The target was a bacterial galactosyldiacylglycerol synthase, possibly a single domain of it.

Target sequence: MLVRLYDAETGALIGTLNEVQFRALQEAFEEESAEDQDYYIHRDALHLIQDDTVVALLTQALGDRDEMDIRWEMVSG

Starting nanobody binder, numbered sequentially like the target: QVQLVESGGGLVQPGRSLRLSCAASGYTIAFYNMAWYRQAPGKQRELVASILKNGATYYADSVKGRFTISRDNGKNTVYLQMNSLKPEDTAVYYCNVLGKRYWGQGTQVTVSS

Here is the predicted structure of the unmutated complex.
Amino acid sequence: MLVRLYDAETGALIGTLNEVQFRALQEAFEEESAEDQDYYIHRDALHLIQDDTVVALLTQALGDRDEMDIRWEMVSG
Amino acid sequence: QVQLVESGGGLVQPGRSLRLSCAASGYTIAFYNMAWYRQAPGKQRELVASILKNGATYYADSVKGRFTISRDNGKNTVYLQMNSLKPEDTAVYYCNVLGKRYWGQGTQVTVSS
């Protein structure tokens, strides 16, 4: 299972996560419902994600911004 | 409809304490990671403290040792105990469900001699 992350405002591809990486993102920010595929990301909250690759991807995607919205989509299926 | 309502702010002298409350409705906070942010005039909003659903806590270096975040899942409420307040703690304080873009009006904390 692979998950693609996109910048929800621009549509730009941020990166592709494997299952372990996606779970780390979910543990930091997930509500229970799969219906909400958007996350609000603030720069100060990135450390809550327990996966260095995910933190690096989101840090790069943020650039100079302090916050962004991201959207995820499953790739396989 | 989801609502987060902050309260407990005020004007206090340096060295005093305040306790902020965040009452949630439409969310069962036991299932979410919760946080307090603050925003001073002319500055970006910054994370102050967070409490994960498993009970783990995080604090910004500027408040560590002085502020304590806690939750009461039975009352669906998150708290921020702020001790030894300093003028640099002056800001509007917001509670937040981590990962969701929702900002209420917040509660003003002003620390001034």

All structures and effects were computed, not measured, with each outcome drawn from a comparison of predicted interfaces.

Under L98N, G99Y and K100R, all in CDR3, predicted binding was greatly impaired. No reliable pose emerged. In the starting design, binder Leu98 had rested on target Phe29 and Leu48, Gly99 had hydrogen-bonded backbone to backbone with target Tyr40, and Lys100 had formed salt bridges with target Glu31 and Asp36. Losing a hydrophobic anchor or crowding the backbone pairing could explain the result.

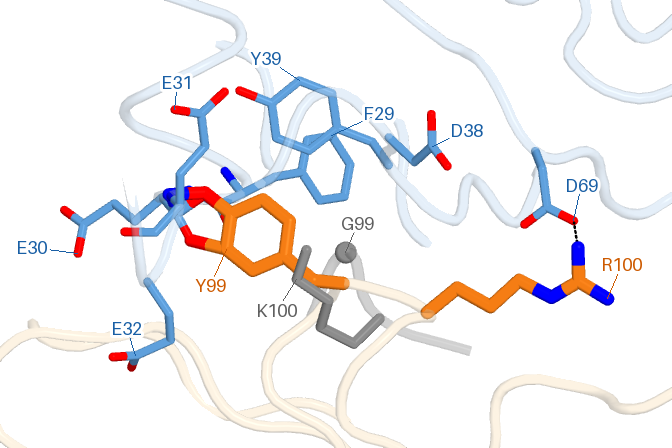
G99Y and K100R are shown near target Phe29, Glu31 and Asp38, with old side chains gray, new ones orange and target residues blue. Throughout, dashed lines are the polar contacts of just the one model drawn; the text follows the consensus of the predictions, so the two can differ.

Here S50A, Y58F and R101K kept predicted binding about steady. Binder Phe58 lay against target His47 as tyrosine had, suggesting that the hydroxyl was dispensable, and Ala50, like serine, only grazed target Leu48. Binder Lys101 kept the salt bridge to target Asp69, while binder Arg45 took over the one to Glu67. The starting design remained the current lead.

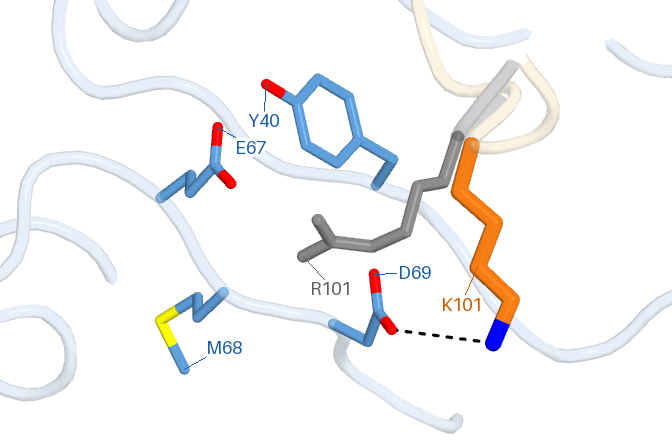
R101K is shown with target Tyr40, Glu67 and Asp69.

The CDR2 variant with S50R and Y58K was predicted to reduce affinity. It had no dependable pose. Long, positively charged side chains may have suited the target's His47 and Leu48 patch poorly.

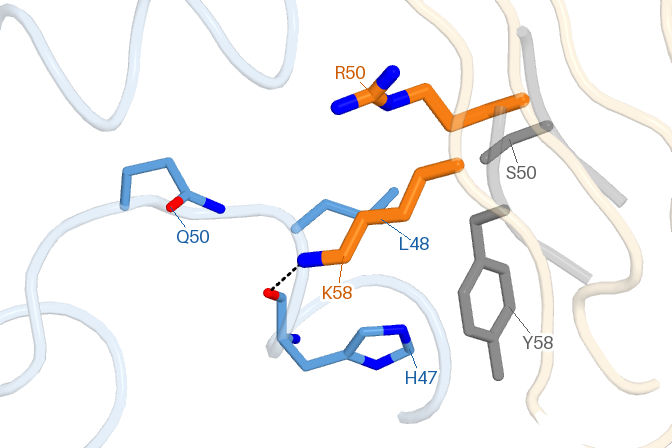
S50R and Y58K are shown with target His47, Leu48 and Gln50.

Carrying S50T, L98M and R101Y, the modelled complex appeared far less stable than the current lead. Its pose was uncertain, but tyrosine could not have replaced binder Arg101's salt bridges to target Glu67 and Asp69.

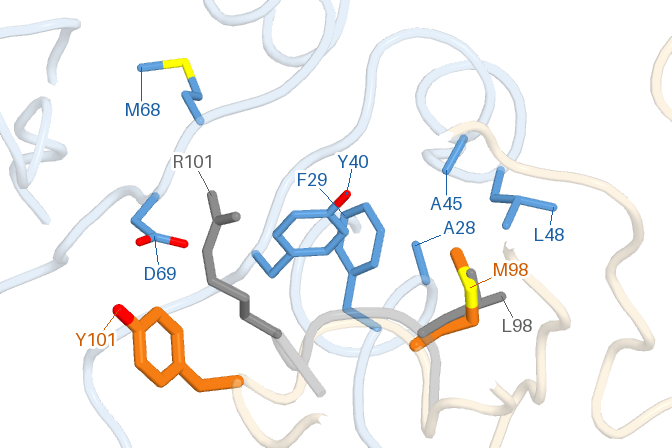
L98M and R101Y are shown with target Phe29, Tyr40, Leu48 and Asp69.

For T28D, K100R and R101K, the predicted binding outlook was positive. The pose shifted, and binder Arg100 traded lysine's salt bridges for one with target Glu32, adding hydrogen bonds to the target backbone from Glu30 to Glu32. Arginine's broad guanidinium group plausibly suited this acidic loop. Binder Lys101 now paired with target Asp38, while position 28 made no steady contact before or after. This variant became the current lead.

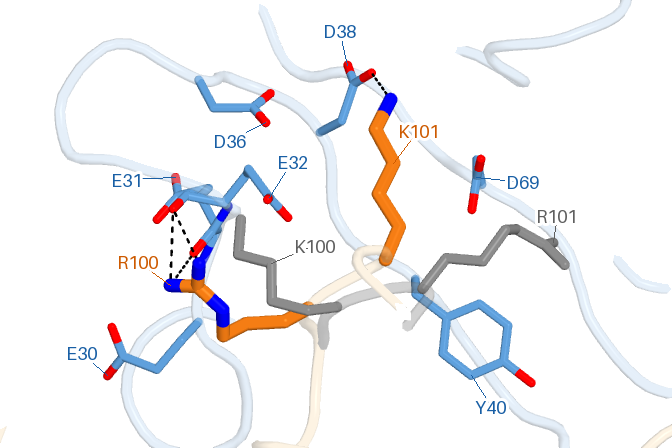
K100R and R101K are shown with target Glu30, Glu31, Glu32 and Asp38.

Upon L52F, Y58K and L98N, the complex was predicted to form far less readily. No trustworthy pose was found. Binder Leu52 and Tyr58 had both leaned on target Leu48, and Leu98 on Phe29, so the swaps probably disrupted nonpolar packing.

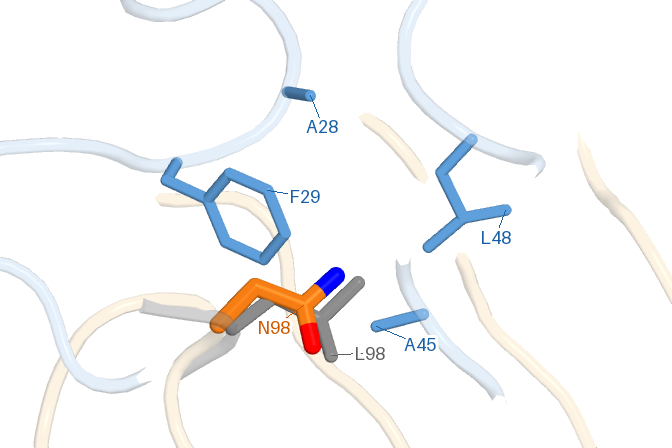
L98N is shown with target Ala28, Phe29, Ala45 and Leu48.

Predicted binding under G99F and K101R was impaired. Binder Phe99 kept the backbone bond to target Tyr40 and reached a hydrophobic pocket including Phe29, Ile41 and Leu48. However, binder Arg101 lacked the salt bridge to target Asp38, Asn33 lost its bonds to the backbone of target Glu27 and Ala28, and Lys53 lost its bridge to Glu27. The added packing apparently did not offset these polar losses.

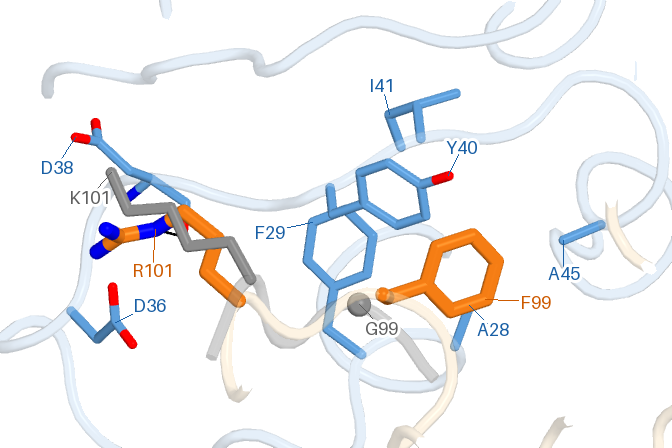
G99F and K101R are shown with target Phe29, Asp38, Tyr40 and Ile41.

Here Y58E and V97H raised predicted binding. Binder Glu58 stayed against target His47 and added a hydrogen bond, a natural pairing of carboxylate and imidazole. Binder His97 bonded to the backbone of target Glu30, where valine had only packed, and framework Arg45 gained a salt bridge to target Glu67. Although binder Leu98 and Arg100 lost their backbone pairing with Glu30, this variant became the current lead.

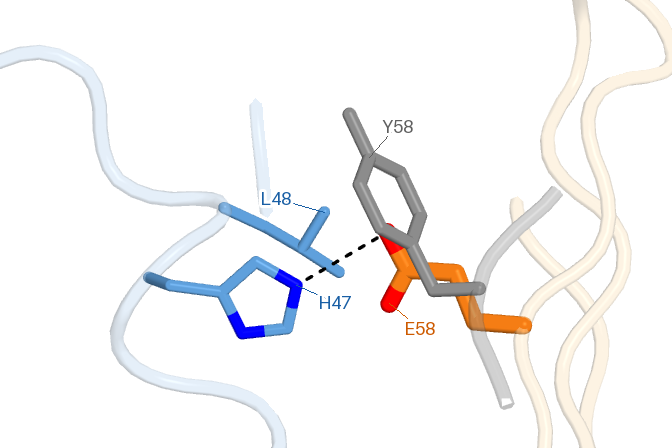
Y58E is shown with target His47 and Leu48.

The variant with A56G, E58Y and K101R was predicted to reduce affinity sharply. Binder Tyr58 gave up the hydrogen bond to target His47, and Arg45 lost its hold on target Glu67. Yet binder Arg101 bridged both target Asp36 and Asp38, and position 56 stayed off the interface, so the contacts did not explain the size of the drop.

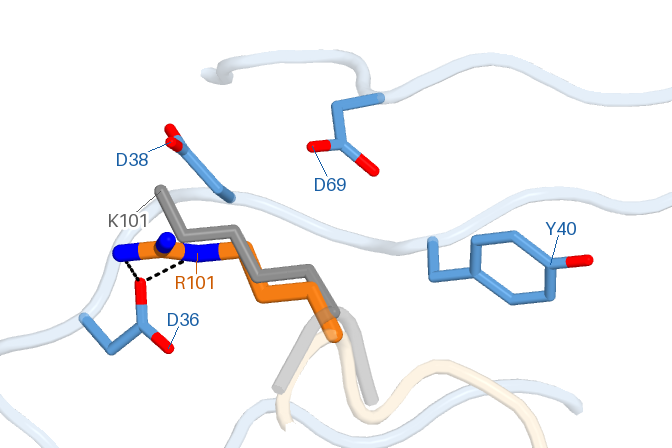
K101R is shown with target Asp36, Asp38, Tyr40 and Asp69.

Carrying E58L, G99W and K101I, the modelled complex appeared much less stable than the current lead. No pose was credible. The swaps removed the binder groups that had paired with target His47 and Asp38, and tryptophan may have crowded the backbone beside target Tyr40.

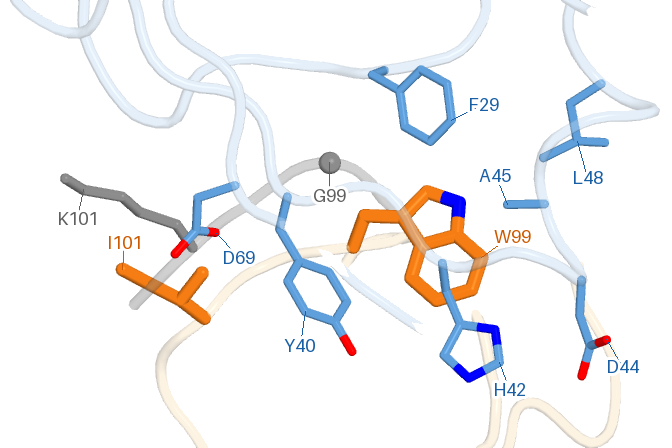
G99W and K101I are shown with target Phe29, Tyr40, Leu48 and Asp69.

For Y27T, R100K and Y102N, the predicted binding outlook was negative. Binder Lys100 only brushed target Glu31 and Tyr40, forfeiting arginine's salt bridge to Glu32, which was a plausible cause. Binder positions 27 and 102 had made little or no contact beforehand and held none steadily afterward.

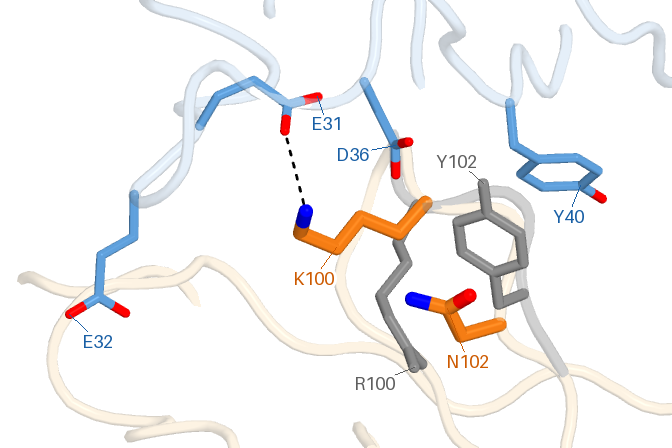
R100K and Y102N are shown with target Glu31, Glu32 and Asp36.

Upon L98Y and Y102R, the complex was predicted to form less readily. Binder Tyr98 extended leucine's contact with target Phe29 to Ala45 and Leu48, and Arg102 gained a salt bridge to target Glu32. Binder Lys53 lost its bridge to target Glu30, but the contacts offered no clear explanation overall.

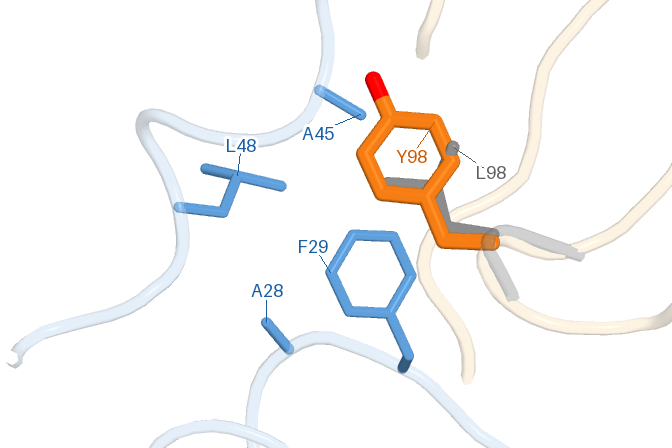
L98Y is shown with target Phe29, Ala45 and Leu48.

Under H97L and G99D, predicted binding was severely impaired. The pose was unresolved. Leucine could not reproduce binder His97's hydrogen bond to target Glu30, and Asp99 may have brought an unwelcome charge near the target's hydrophobic pocket and acidic loop.

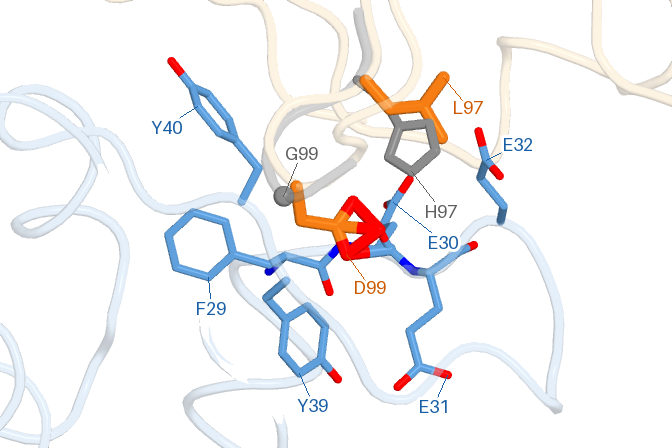
H97L and G99D are shown with target Phe29, Glu30 and Tyr40.

Here L98D and K101Y lowered predicted binding steeply. No reliable pose emerged. A carboxylate replaced the binder leucine facing target Phe29, and the lysine paired with target Asp38 was lost, both probably poor matches for this surface.

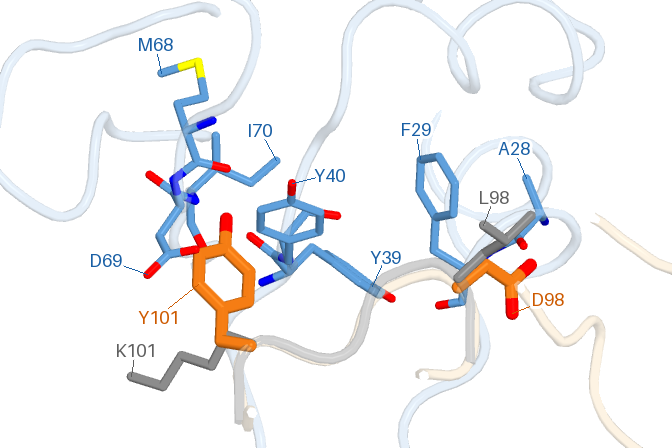
L98D and K101Y are shown laid onto the earlier design's pose, with target Phe29, Tyr40 and Asp69.

The variant with Y32K, E58N and H97N was predicted to reduce affinity. Binder Asn97 preserved the bond to the backbone of target Glu30, but Lys32 scarcely reached Glu30, where tyrosine had packed, and Asn58 lost the hydrogen bond to target His47. These looser contacts likely contributed.

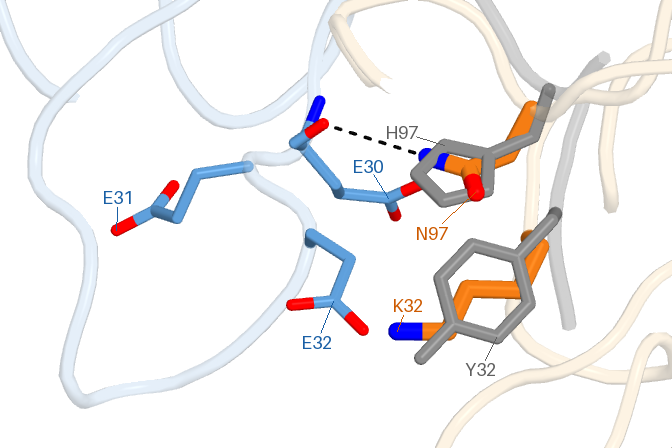
Y32K and H97N are shown with target Glu30, Glu31 and Glu32.

Carrying N33F, G99M and Y102P, the modelled complex appeared far less stable than the current lead. It lacked a dependable pose. Phenylalanine removed the binder amide that had bonded to the backbone of target Ala28, while methionine and proline may have distorted CDR3.

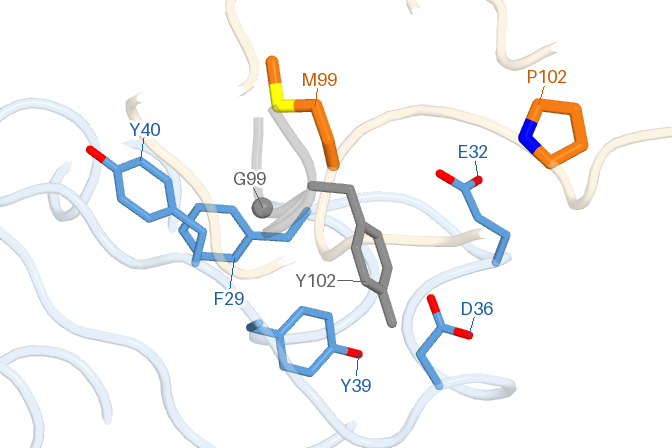
G99M and Y102P are shown with target Phe29, Glu32, Asp36 and Tyr40.

For I29G, K53R and H97V, the predicted binding outlook was positive. Binder Arg53 kept the salt bridge to target Glu30, and the restored Val97 packed against Glu30 instead of bonding to its backbone. The pose shifted, with binder Tyr27 bonding to the backbone of target Glu32 and binder Phe31 and Tyr32 engaging Glu30. Binder Gly29 made no steady contact but may have let CDR1 settle closer. This variant became the current lead.

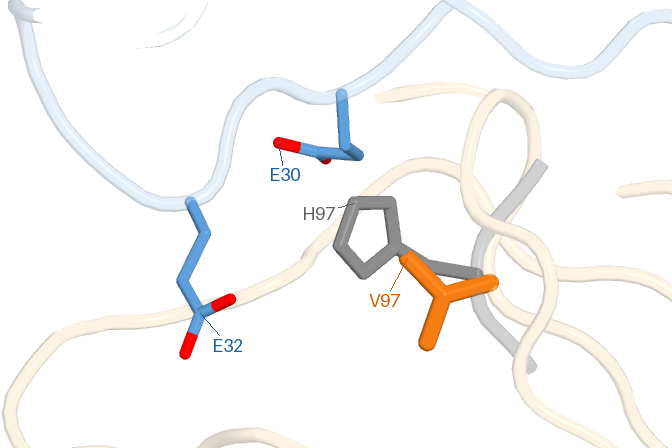
H97V is shown with target Glu30 and Glu32.

That design was the best overall, with a confidently modelled interface and predicted binding far above that of the start. It carried T28D, I29G, K53R, Y58E, K100R and R101K.

Final sequence: QVQLVESGGGLVQPGRSLRLSCAASGYDGAFYNMAWYRQAPGKQRELVASILRNGATEYADSVKGRFTISRDNGKNTVYLQMNSLKPEDTAVYYCNVLGRKYWGQGTQVTVSS

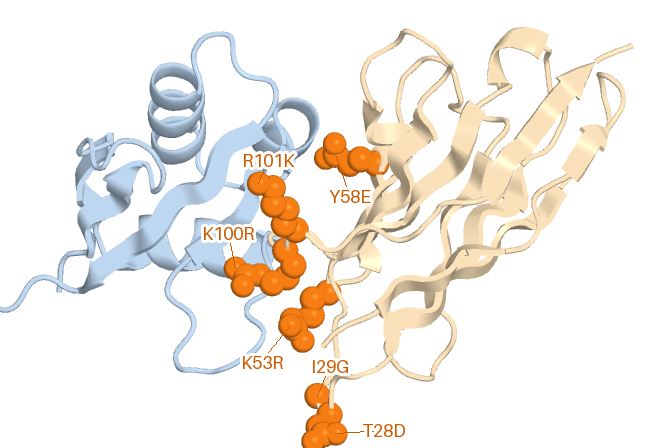
The final complex is shown with the target pale blue, the binder pale orange and side chains that differ from the start as orange spheres.

Because no swap was tested alone, the preferences at individual positions remained inferences. The predictions favored a CDR3 with Leu98 against target Phe29 and Leu48, Gly99 paired with the backbone of target Tyr40, and Arg100 and Lys101 facing the target's acidic residues, finally Asp36, Asp38 and Asp69. Around this core they favored binder Glu58 at target His47, a basic residue at 53 for target Glu30, Asn33 bonded to the backbone of target Glu27 and Ala28, and CDR1 aromatics along Glu30 and Glu32. Position 97 accepted valine or histidine. Framework Tyr37, Arg45, Leu47 and Trp103, never varied, covered target Tyr40, His42 and Asp44.

The predictions disfavored every variant that replaced binder Leu98 or Gly99, removed the positive charge at 101 or put lysine at 58. Larger hydrophobic side chains at 98 and 99 did not improve predicted binding even when they added contacts.